The target is a DUF1127 domain-containing protein from Rhodobacterales.

Target sequence: MAYTSDLRLAQPRAAETGLVGKLQAIKADLSQRYARYRVFRDTVNDLAILPNSVLADMGLNRSQIRSVAYEYAYGTKK

Starting antibody Fv, numbered sequentially along each chain: VH: QLQLQESGPGLVKPSETLTLTCTVSGGSTNRARNLWVWIRQPPGKGLEWIGHILLIEYTRYNPSLKSRVTVSVDTSKNQFSLKLNSVAATDTALYYCARALISDEELGMDIWGQGTLVTVSS VL: QSALTQPASVSGSPGQSITISCTGTSSDIELLEYLSWYQQHPGKAPELMIYKVSNRPSGVSDRFSGSKSGNTASLTISGLQAEDEADYYCSSLAGGLNIVFGGGTKLTVL

Folding the sequences together gives this model.
């Protein structure tokens, strides 16, 4: 006998939403912080290997690589 | 390995906007050393560079198309896109997306999509 | 527009060597430092054969070689085979990262 479930009805119970929901929100926040750091790290490394002529054409010098990567990864003002 | 696939309409009316999407698999568009390139080839003619994007919004376009073209990246969908405004019959071509690596030791489009034919006709 | 000039066609017999030229303007020497060559068979996407003037990607036969002298780059195909019959394009950079293609050369194997 096979059962079919409606995916829109799969919701956590209220008690589980309370404590479990808080723990999942903390885990998601930490994961997003790490993902942004990885974007920053990767962008620094990728810009560092570009030729000087390419960086100059972009209007950048090597001292600006970290600040540009930071702005890209975190989306904030310098 | 890294693969590219073009998608979009095969038929577009004159004066409308052509939008094509290149889907990237086996790699990430969220890397600043990859150059994401659009190229076209009118029937029976040669290759023509349209434009490209390096991550962090560095774009370059063919001067003959510059006023009509936009290239963009959507890292959340792992895609990059071409938008060409105000198309005419002369924009009928096979459209390719491609990837080039940029470094002191490399610059060449080493990965290509299969191409998608776009016809501009009433 | 066409900062790179190629002959429209070249031909050769099986087993011979042929050379396809790609000439840039003398005022843009940087144009040739990043020169690449592409092979395109009918109905297929182009394939990178040579990058940065003379380097072969993994999987490309050593019958294909590239060189430059002055403002002319050359693709040489030794031991010409029927499968080499295709269109060949050179490409490089002009003014920063603006990509330029040559007009293409049709290689016929007789």
């Amino acid at each position: 006998m096979a059962y079919t479930s409606d995916l829109r009805l799969a919701q956590p119970r209220a008690a589980e939403t309370g404590l479990v929901g808080k723990l999942q929100a903390i885990k998601a926040d930490l994961s997003q912080r790490y993902a942004r750091y990885r974007v920053f790290r990767d962008t620094v490394n990728d810009l560092a290997i570009l030729p000087n002529s390419v960086l100059a054409d972009m209007g950048l010098n090597r001292s600006q690589i970290r600040s540009v990567a930071y702005e890209y990864a975190y989306g904030t003002k310098k | 390995q890294l693969q590219l696939q073009e998608s979009g309409p095969g038929l577009v009316k004159p004066s409308e906007t052509l939008t094509l999407t290149c889907t990237v698999s086996g790699g990430s568009t969220n890397r600043a050393r990859n150059l994401w390139v659009w190229i076209r080839q009118p029937p029976g003619k040669g290759l023509e560079w349209i434009g490209h994007i390096l991550l962090i919004e560095y774009t370059r376009y063919n001067p003959s198309l510059k006023s009509r073209v936009t290239v963009s990246v959507d890292t959340s969908k792992n895609q990059f896109s071409l938008k060409l405004n105000s198309v005419a019959a002369t924009d009928t071509a096979l459209y390719y997306c491609a990837r080039a690596l940029i470094s002191d030791e490399e610059l060449g489009m080493d990965i290509w999509g299969q191409g998608t034919l776009v016809t501009v006709s009433s | 527009q066409s900062a790179l000039t190629q002959p429209a066609s070249v031909s050769g017999s099986p087993g011979q060597s042929i050379t396809i030229s790609c000439t840039g303007t003398s005022s843009d020497i940087e144009l040739l430092e990043y020169l690449s060559w592409y092979q395109q068979h009918p109905g297929k996407a182009p394939e990178l054969m040579i990058y940065k003037v003379s380097n072969r990607p993994s999987g490309v036969s050593d019958r294909f070689s590239g060189s430059k002298s002055g403002n002319t780059a050359s693709l040489t195909i030794s031991g010409l085979q029927a499968e080499d019959e295709a269109d060949y394009y050179c490409s490089s950079l002009a003014g920063g990262l603006n990509i330029v293609f040559g007009g293409g050369t049709k290689l016929t194997v007789l």

Nothing here was measured at the bench; the structures and the effects of mutations are all computed predictions.

Trial 1, R to Y at VH position 31: probably a far worse binder, by prediction. The arginine lies against target D42 and forms a salt bridge with target D46. With tyrosine, the complex cannot be placed reliably, so there are no new contacts to read. Losing a positive charge beside two aspartates is the likely cause. The starting design remains the template.

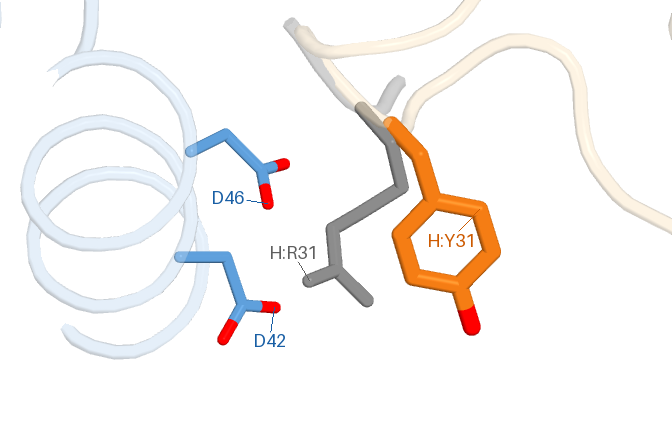
R to Y at VH position 31, with the old side chain in gray, the new one in orange, and target D42 and D46 in blue. In every panel, a dashed line is a polar contact in that particular model; the description keeps to bonds found in a majority of the models.

Trial 2. Predicted affinity for the target after L to V at VH position 55: improved. Both side chains rest against target Y72, so the contacts alone do not explain the gain. The shorter, branched valine may fit beside the ring more comfortably. The mutation enters the template.

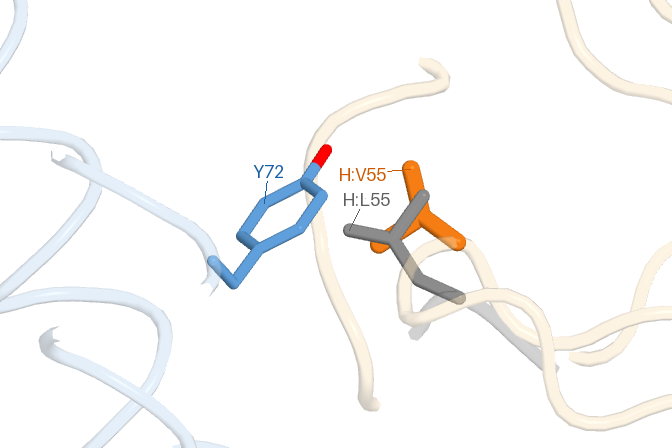
L to V at VH position 55, with target Y72.

Trial 3. Once R to H at VH position 33 is made, the modelled interaction stays about as strong as in the template. Histidine keeps the arginine's contacts with target D46 and I49 and adds a hydrogen bond to D46. That bond may simply offset the loss of a positive charge near the aspartate. The template keeps arginine.

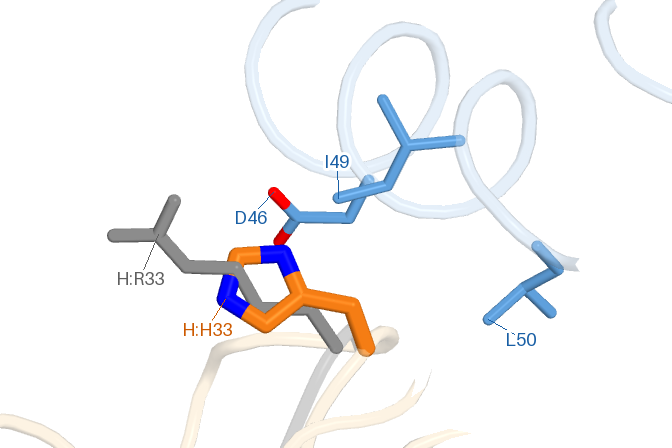
R to H at VH position 33, with target D46, I49 and L50.

Trial 4. In the presence of R to M at VH position 31, predicted binding appears greatly diminished. Where arginine meets target D42 and pairs with target D46, methionine yields no dependable arrangement of the complex. It is long and flexible but uncharged, so together with the tyrosine result it suggests that this site needs the charged end of arginine. The mutation is dropped.

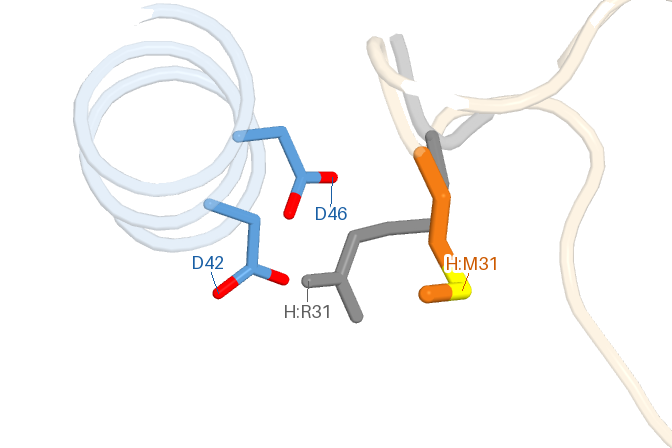
R to M at VH position 31, with target D42 and D46.

Trial 5. One would expect the variant with G to N at VL position 96 to bind about as tightly as the template. Either residue only grazes target D57, and the added amide seems to find no useful partner. Glycine stays.

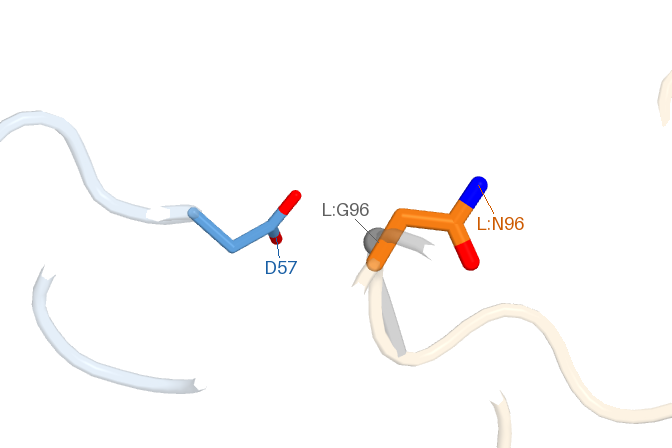
G to N at VL position 96, with target D57.

Trial 6, V to P at VH position 55: predicted to be a worse binder. Proline still sits against target Y72, as valine does. Its ring restricts the backbone and removes an amide hydrogen, so the cost may lie in the shape of CDR-H2, though the contacts do not show this. The template keeps valine.

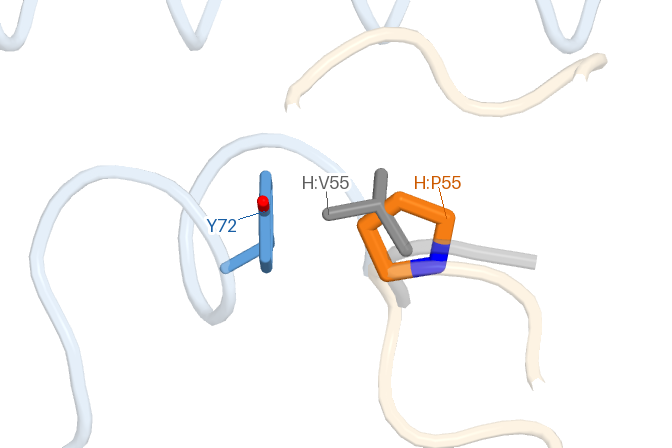
V to P at VH position 55, with target Y72.

Trial 7. Computed affinity after I to L at VH position 102: essentially unchanged. Both isomers make a hydrophobic contact from CDR-H3 to target L50, which seems to accept either branching pattern. Elsewhere, VH R60 gains a hydrogen bond to the backbone of target D57 without evident benefit. Isoleucine is retained.

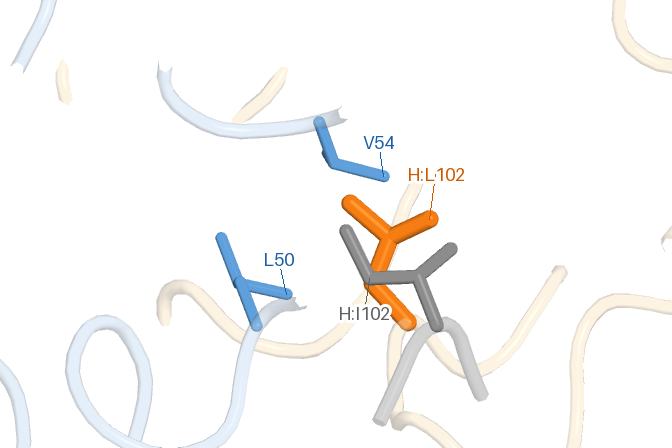
I to L at VH position 102, with target L50 and V54.

Trial 8. Once R to F at VH position 33 is made, the predicted interaction is weakened. Phenylalanine touches target D46 and I49 just as arginine does, and VH R31 adds close contact with D46, so no lost contact accounts for the decline. Since histidine is tolerated, a plausible reading is that a large, wholly nonpolar ring sits poorly beside the aspartate. The template is unchanged.

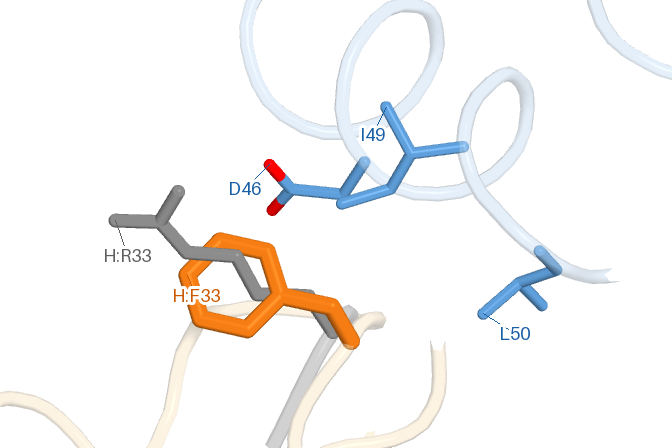
R to F at VH position 33, with target D46, I49 and L50.

Trial 9. With R to A at VH position 33, modelled binding appears unaffected. Even alanine reaches target D46 and I49, suggesting that the long arginine side chain adds little in this template. VH I102 picks up target P51, while VH I56 loses target L47. The mutation is not carried forward.

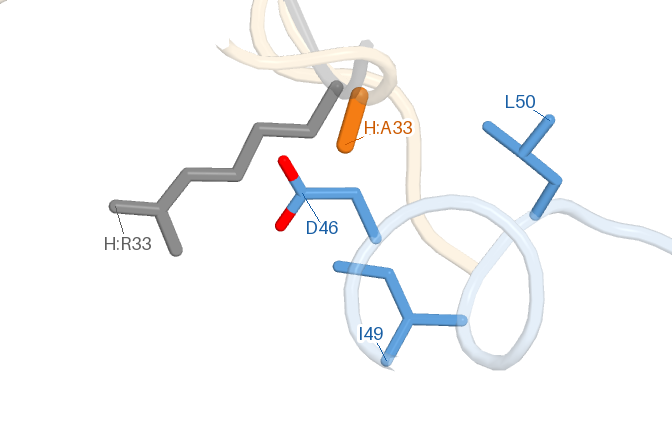
R to A at VH position 33, with target D46, I49 and L50.

Trial 10. One would expect the variant with E to R at VL position 30 to bind more tightly than the template. The glutamate in CDR-L1 has no lasting contact with the target, whereas arginine forms a salt bridge with target D57. That aspartate changes partners: it gains a hydrogen bond from the backbone of VL G96, and gives up a hydrogen bond with VH Y58 and its salt bridge with VH R60. Replacing a negative charge with a positive one near D57 probably outweighs those losses. The mutation joins the template.

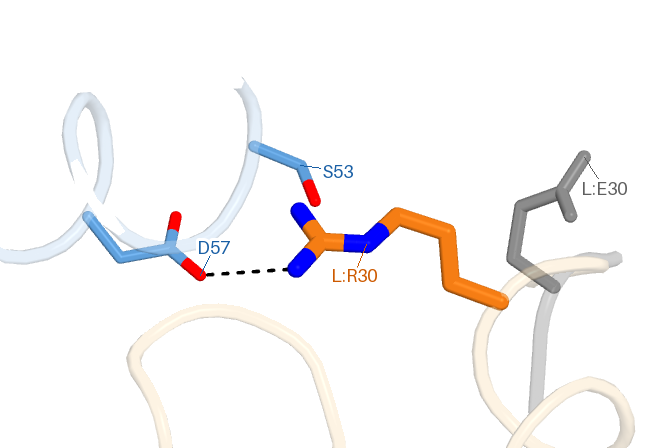
E to R at VL position 30, with target S53 and D57.

Trial 11, Y to I at VH position 58: probably a neutral change in predicted binding. Tyrosine contacts target D57 and M58 and donates a hydrogen bond to the D57 backbone, while isoleucine keeps only the M58 contact. VL L97 shifts from target V54 to target D57 and M58, and VH D104 meets target P51, which may compensate. Tyrosine stays in the template.

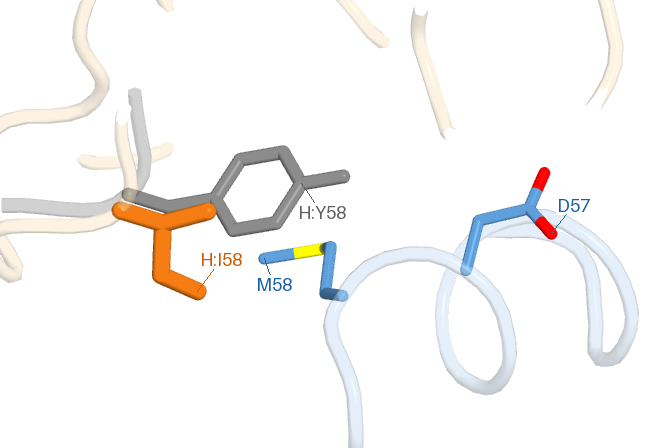
Y to I at VH position 58, with target D57 and M58.

Trial 12. Predicted affinity after N to Y at VH position 34: improved. Neither residue holds a consistent contact with the target. The new contacts appear elsewhere, between VH R31 and target D46, VL Y34 and target P51, and VL L97 and target D57. The larger side chain may act indirectly by settling the neighbouring loops. The template takes the mutation.

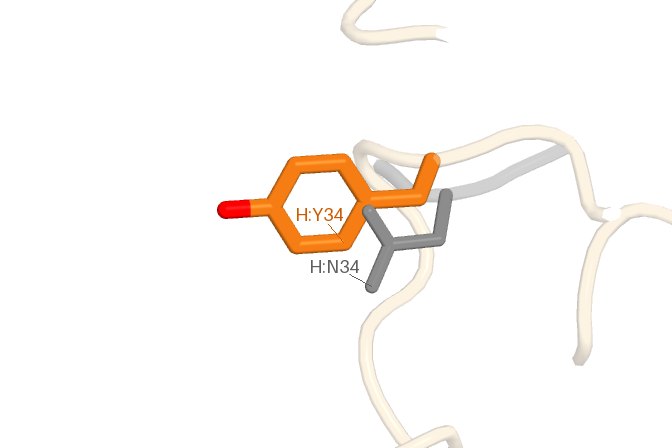
N to Y at VH position 34, with no target residue close enough to be drawn.

Trial 13. Once Y to I at VH position 58 is made in this updated template, the computed interaction is preserved at about the same strength. Here tyrosine leans on target M58 and hydrogen-bonds to its backbone. Isoleucine retains only the nonpolar contact, and VH I56 loses touch with M58. The hydroxyl again looks dispensable, but the mutation is not adopted.

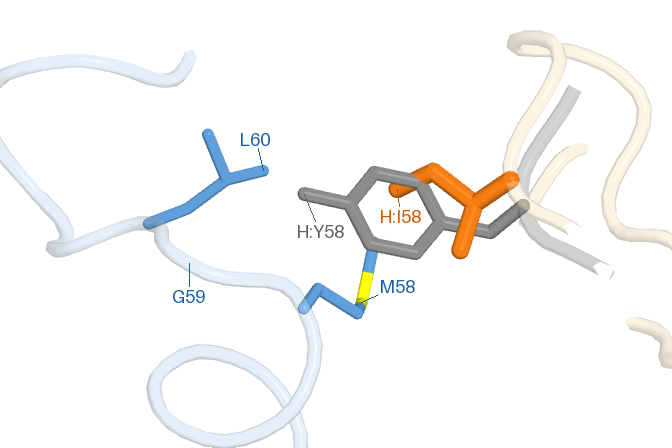
Y to I at VH position 58, with target M58, G59 and L60.

Trial 14. In the presence of R to P at VH position 33 and E to G at VH position 57, predicted binding appears sharply diminished. In the current template, VH R33 forms a salt bridge with target D46, and VH E57 forms one with target K77. Both disappear: proline still touches target D46 and I49, while glycine has no regular partner. VH A32 gains contact with target D46, but close contacts are lost between VH R31 and target D46, VH I56 and target M58, and VL Y34 and target P51. Lost charge pairs and altered backbone flexibility could both contribute, and neither mutation can be blamed alone. Both are discarded.

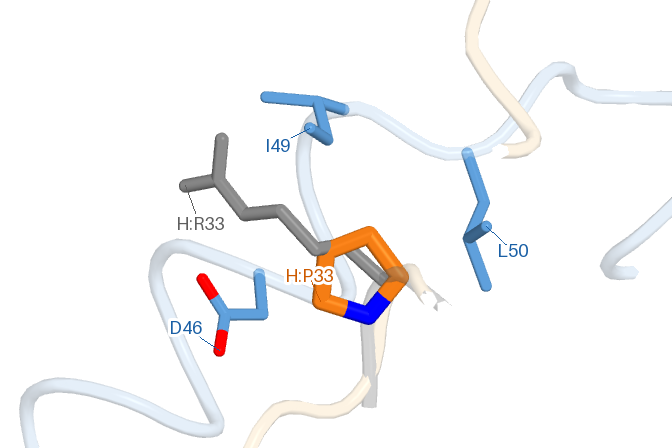
R to P at VH position 33, with target D46, I49 and L50.

Trial 15. The variant with T to I at VH position 29 is expected to bind about as tightly as the template. Neither side chain engages the target in a sustained way, which probably explains why the change in polarity matters little. Threonine stays.

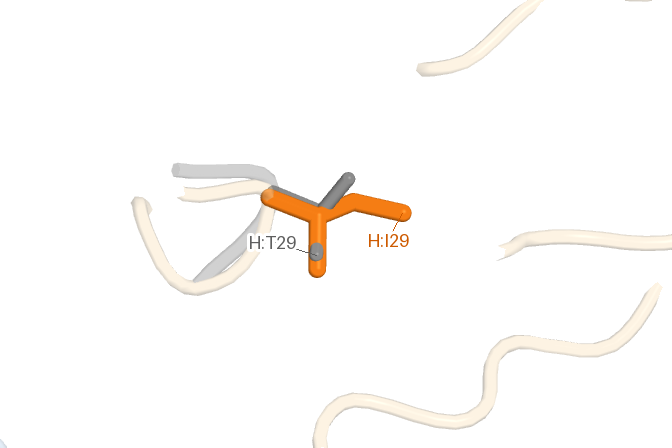
T to I at VH position 29, with no target residue near enough to be shown.

Trial 16, N to T at VH position 30: probably a worse binder, according to the prediction. Asparagine both lies against target Y72 and hydrogen-bonds to it, whereas threonine holds it only through a backbone hydrogen bond. VH Y58 gains a hydrogen bond to target D57, but VL R30 loses its salt bridge there, VH A32 leaves target L47, and VL Y34 leaves target P51. The asparagine may help set the angle at which the whole Fv meets the target. It remains in the template.

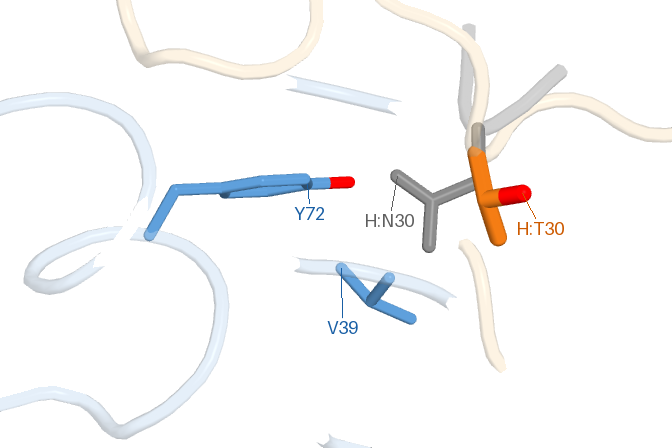
N to T at VH position 30, with target V39 and Y72.

Trial 17. Modelled affinity after Y to I at VH position 58 together with L to N at VH position 107: improved. Isoleucine keeps the contact with target M58 without the tyrosine's hydrogen bond to its backbone, and VH position 107 has no persistent target partner before or after. Close contacts drop out between VH R31 and target D46, VH I56 and target M58, and VL Y34 and target P51, so the interface does not explain the gain. Because the isoleucine alone is neutral on this template in trial 13, the benefit probably comes from VH N107, alone or in combination, perhaps through the conformation of CDR-H3. Both mutations enter the template.

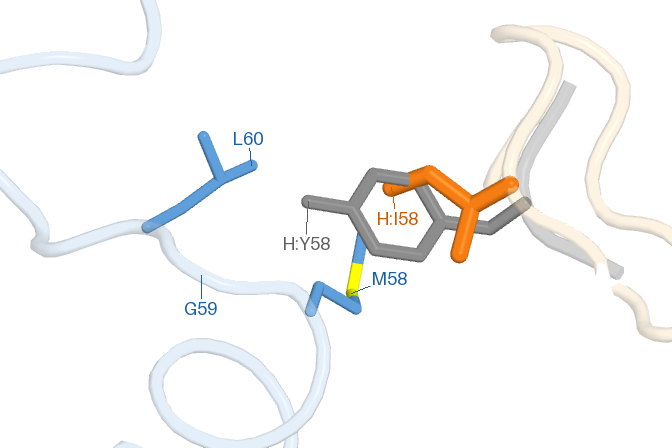
Y to I at VH position 58, shown with target M58, G59 and L60.

Trial 18. Once G to A at VL position 95 is made, the predicted interaction is much the same as in the template. Both residues merely brush target D57, and the extra methyl group seems neither to help nor to obstruct. Glycine is kept.

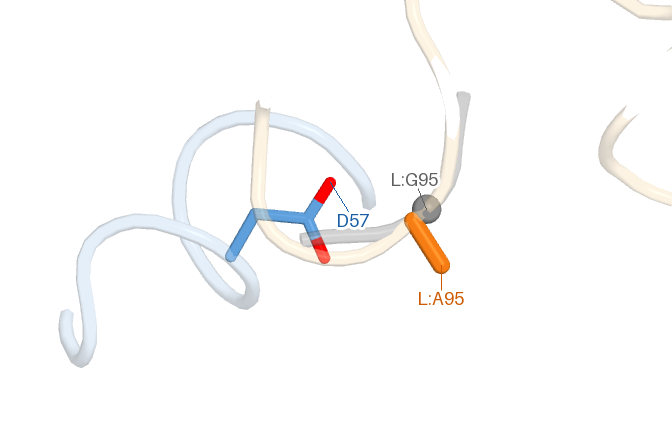
G to A at VL position 95, with target D57.

The best design overall is the template from trial 17, which is predicted to bind far better than the start and has a confidently modelled interface. It carries N to Y at position 34, L to V at position 55, Y to I at position 58 and L to N at position 107 in VH, and E to R at position 30 in VL.

Final design: VH: QLQLQESGPGLVKPSETLTLTCTVSGGSTNRARYLWVWIRQPPGKGLEWIGHILVIEITRYNPSLKSRVTVSVDTSKNQFSLKLNSVAATDTALYYCARALISDEENGMDIWGQGTLVTVSS VL: QSALTQPASVSGSPGQSITISCTGTSSDIRLLEYLSWYQQHPGKAPELMIYKVSNRPSGVSDRFSGSKSGNTASLTISGLQAEDEADYYCSSLAGGLNIVFGGGTKLTVL

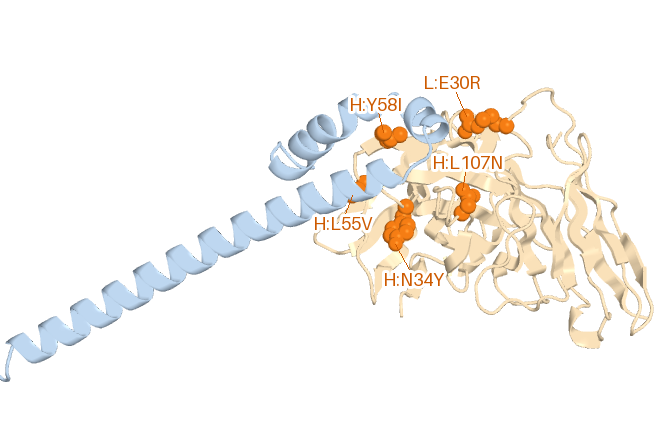
The final complex, with the target in pale blue, the binder in pale orange, and the side chains that differ from the start as orange spheres.

Against this target, the predictions favor positive charges facing the aspartates, with hydrophobic side chains covering the nonpolar surface nearby. Arginine is preferred at VH position 31, facing target D42 and D46, and at VL position 30, facing target D57. The backbones of VH A32 and VL G96 add hydrogen bonds to target D46 and D57, respectively. Target Y72 is best served by asparagine at VH position 30 and a compact valine at VH position 55. VH L54, I56, I58 and I102 cover target L47, L50 and M58, with tyrosine also tolerated at VH position 58 and leucine at VH position 102. Away from direct contact, the predictions favor VH Y34 and, at least alongside VH I58, VH N107.

They disfavor uncharged replacements for VH R31, threonine at VH position 30 and proline at VH position 55. VH position 33 accepts arginine, histidine or alanine where tested, but phenylalanine is best avoided there, as is proline combined with glycine at VH position 57.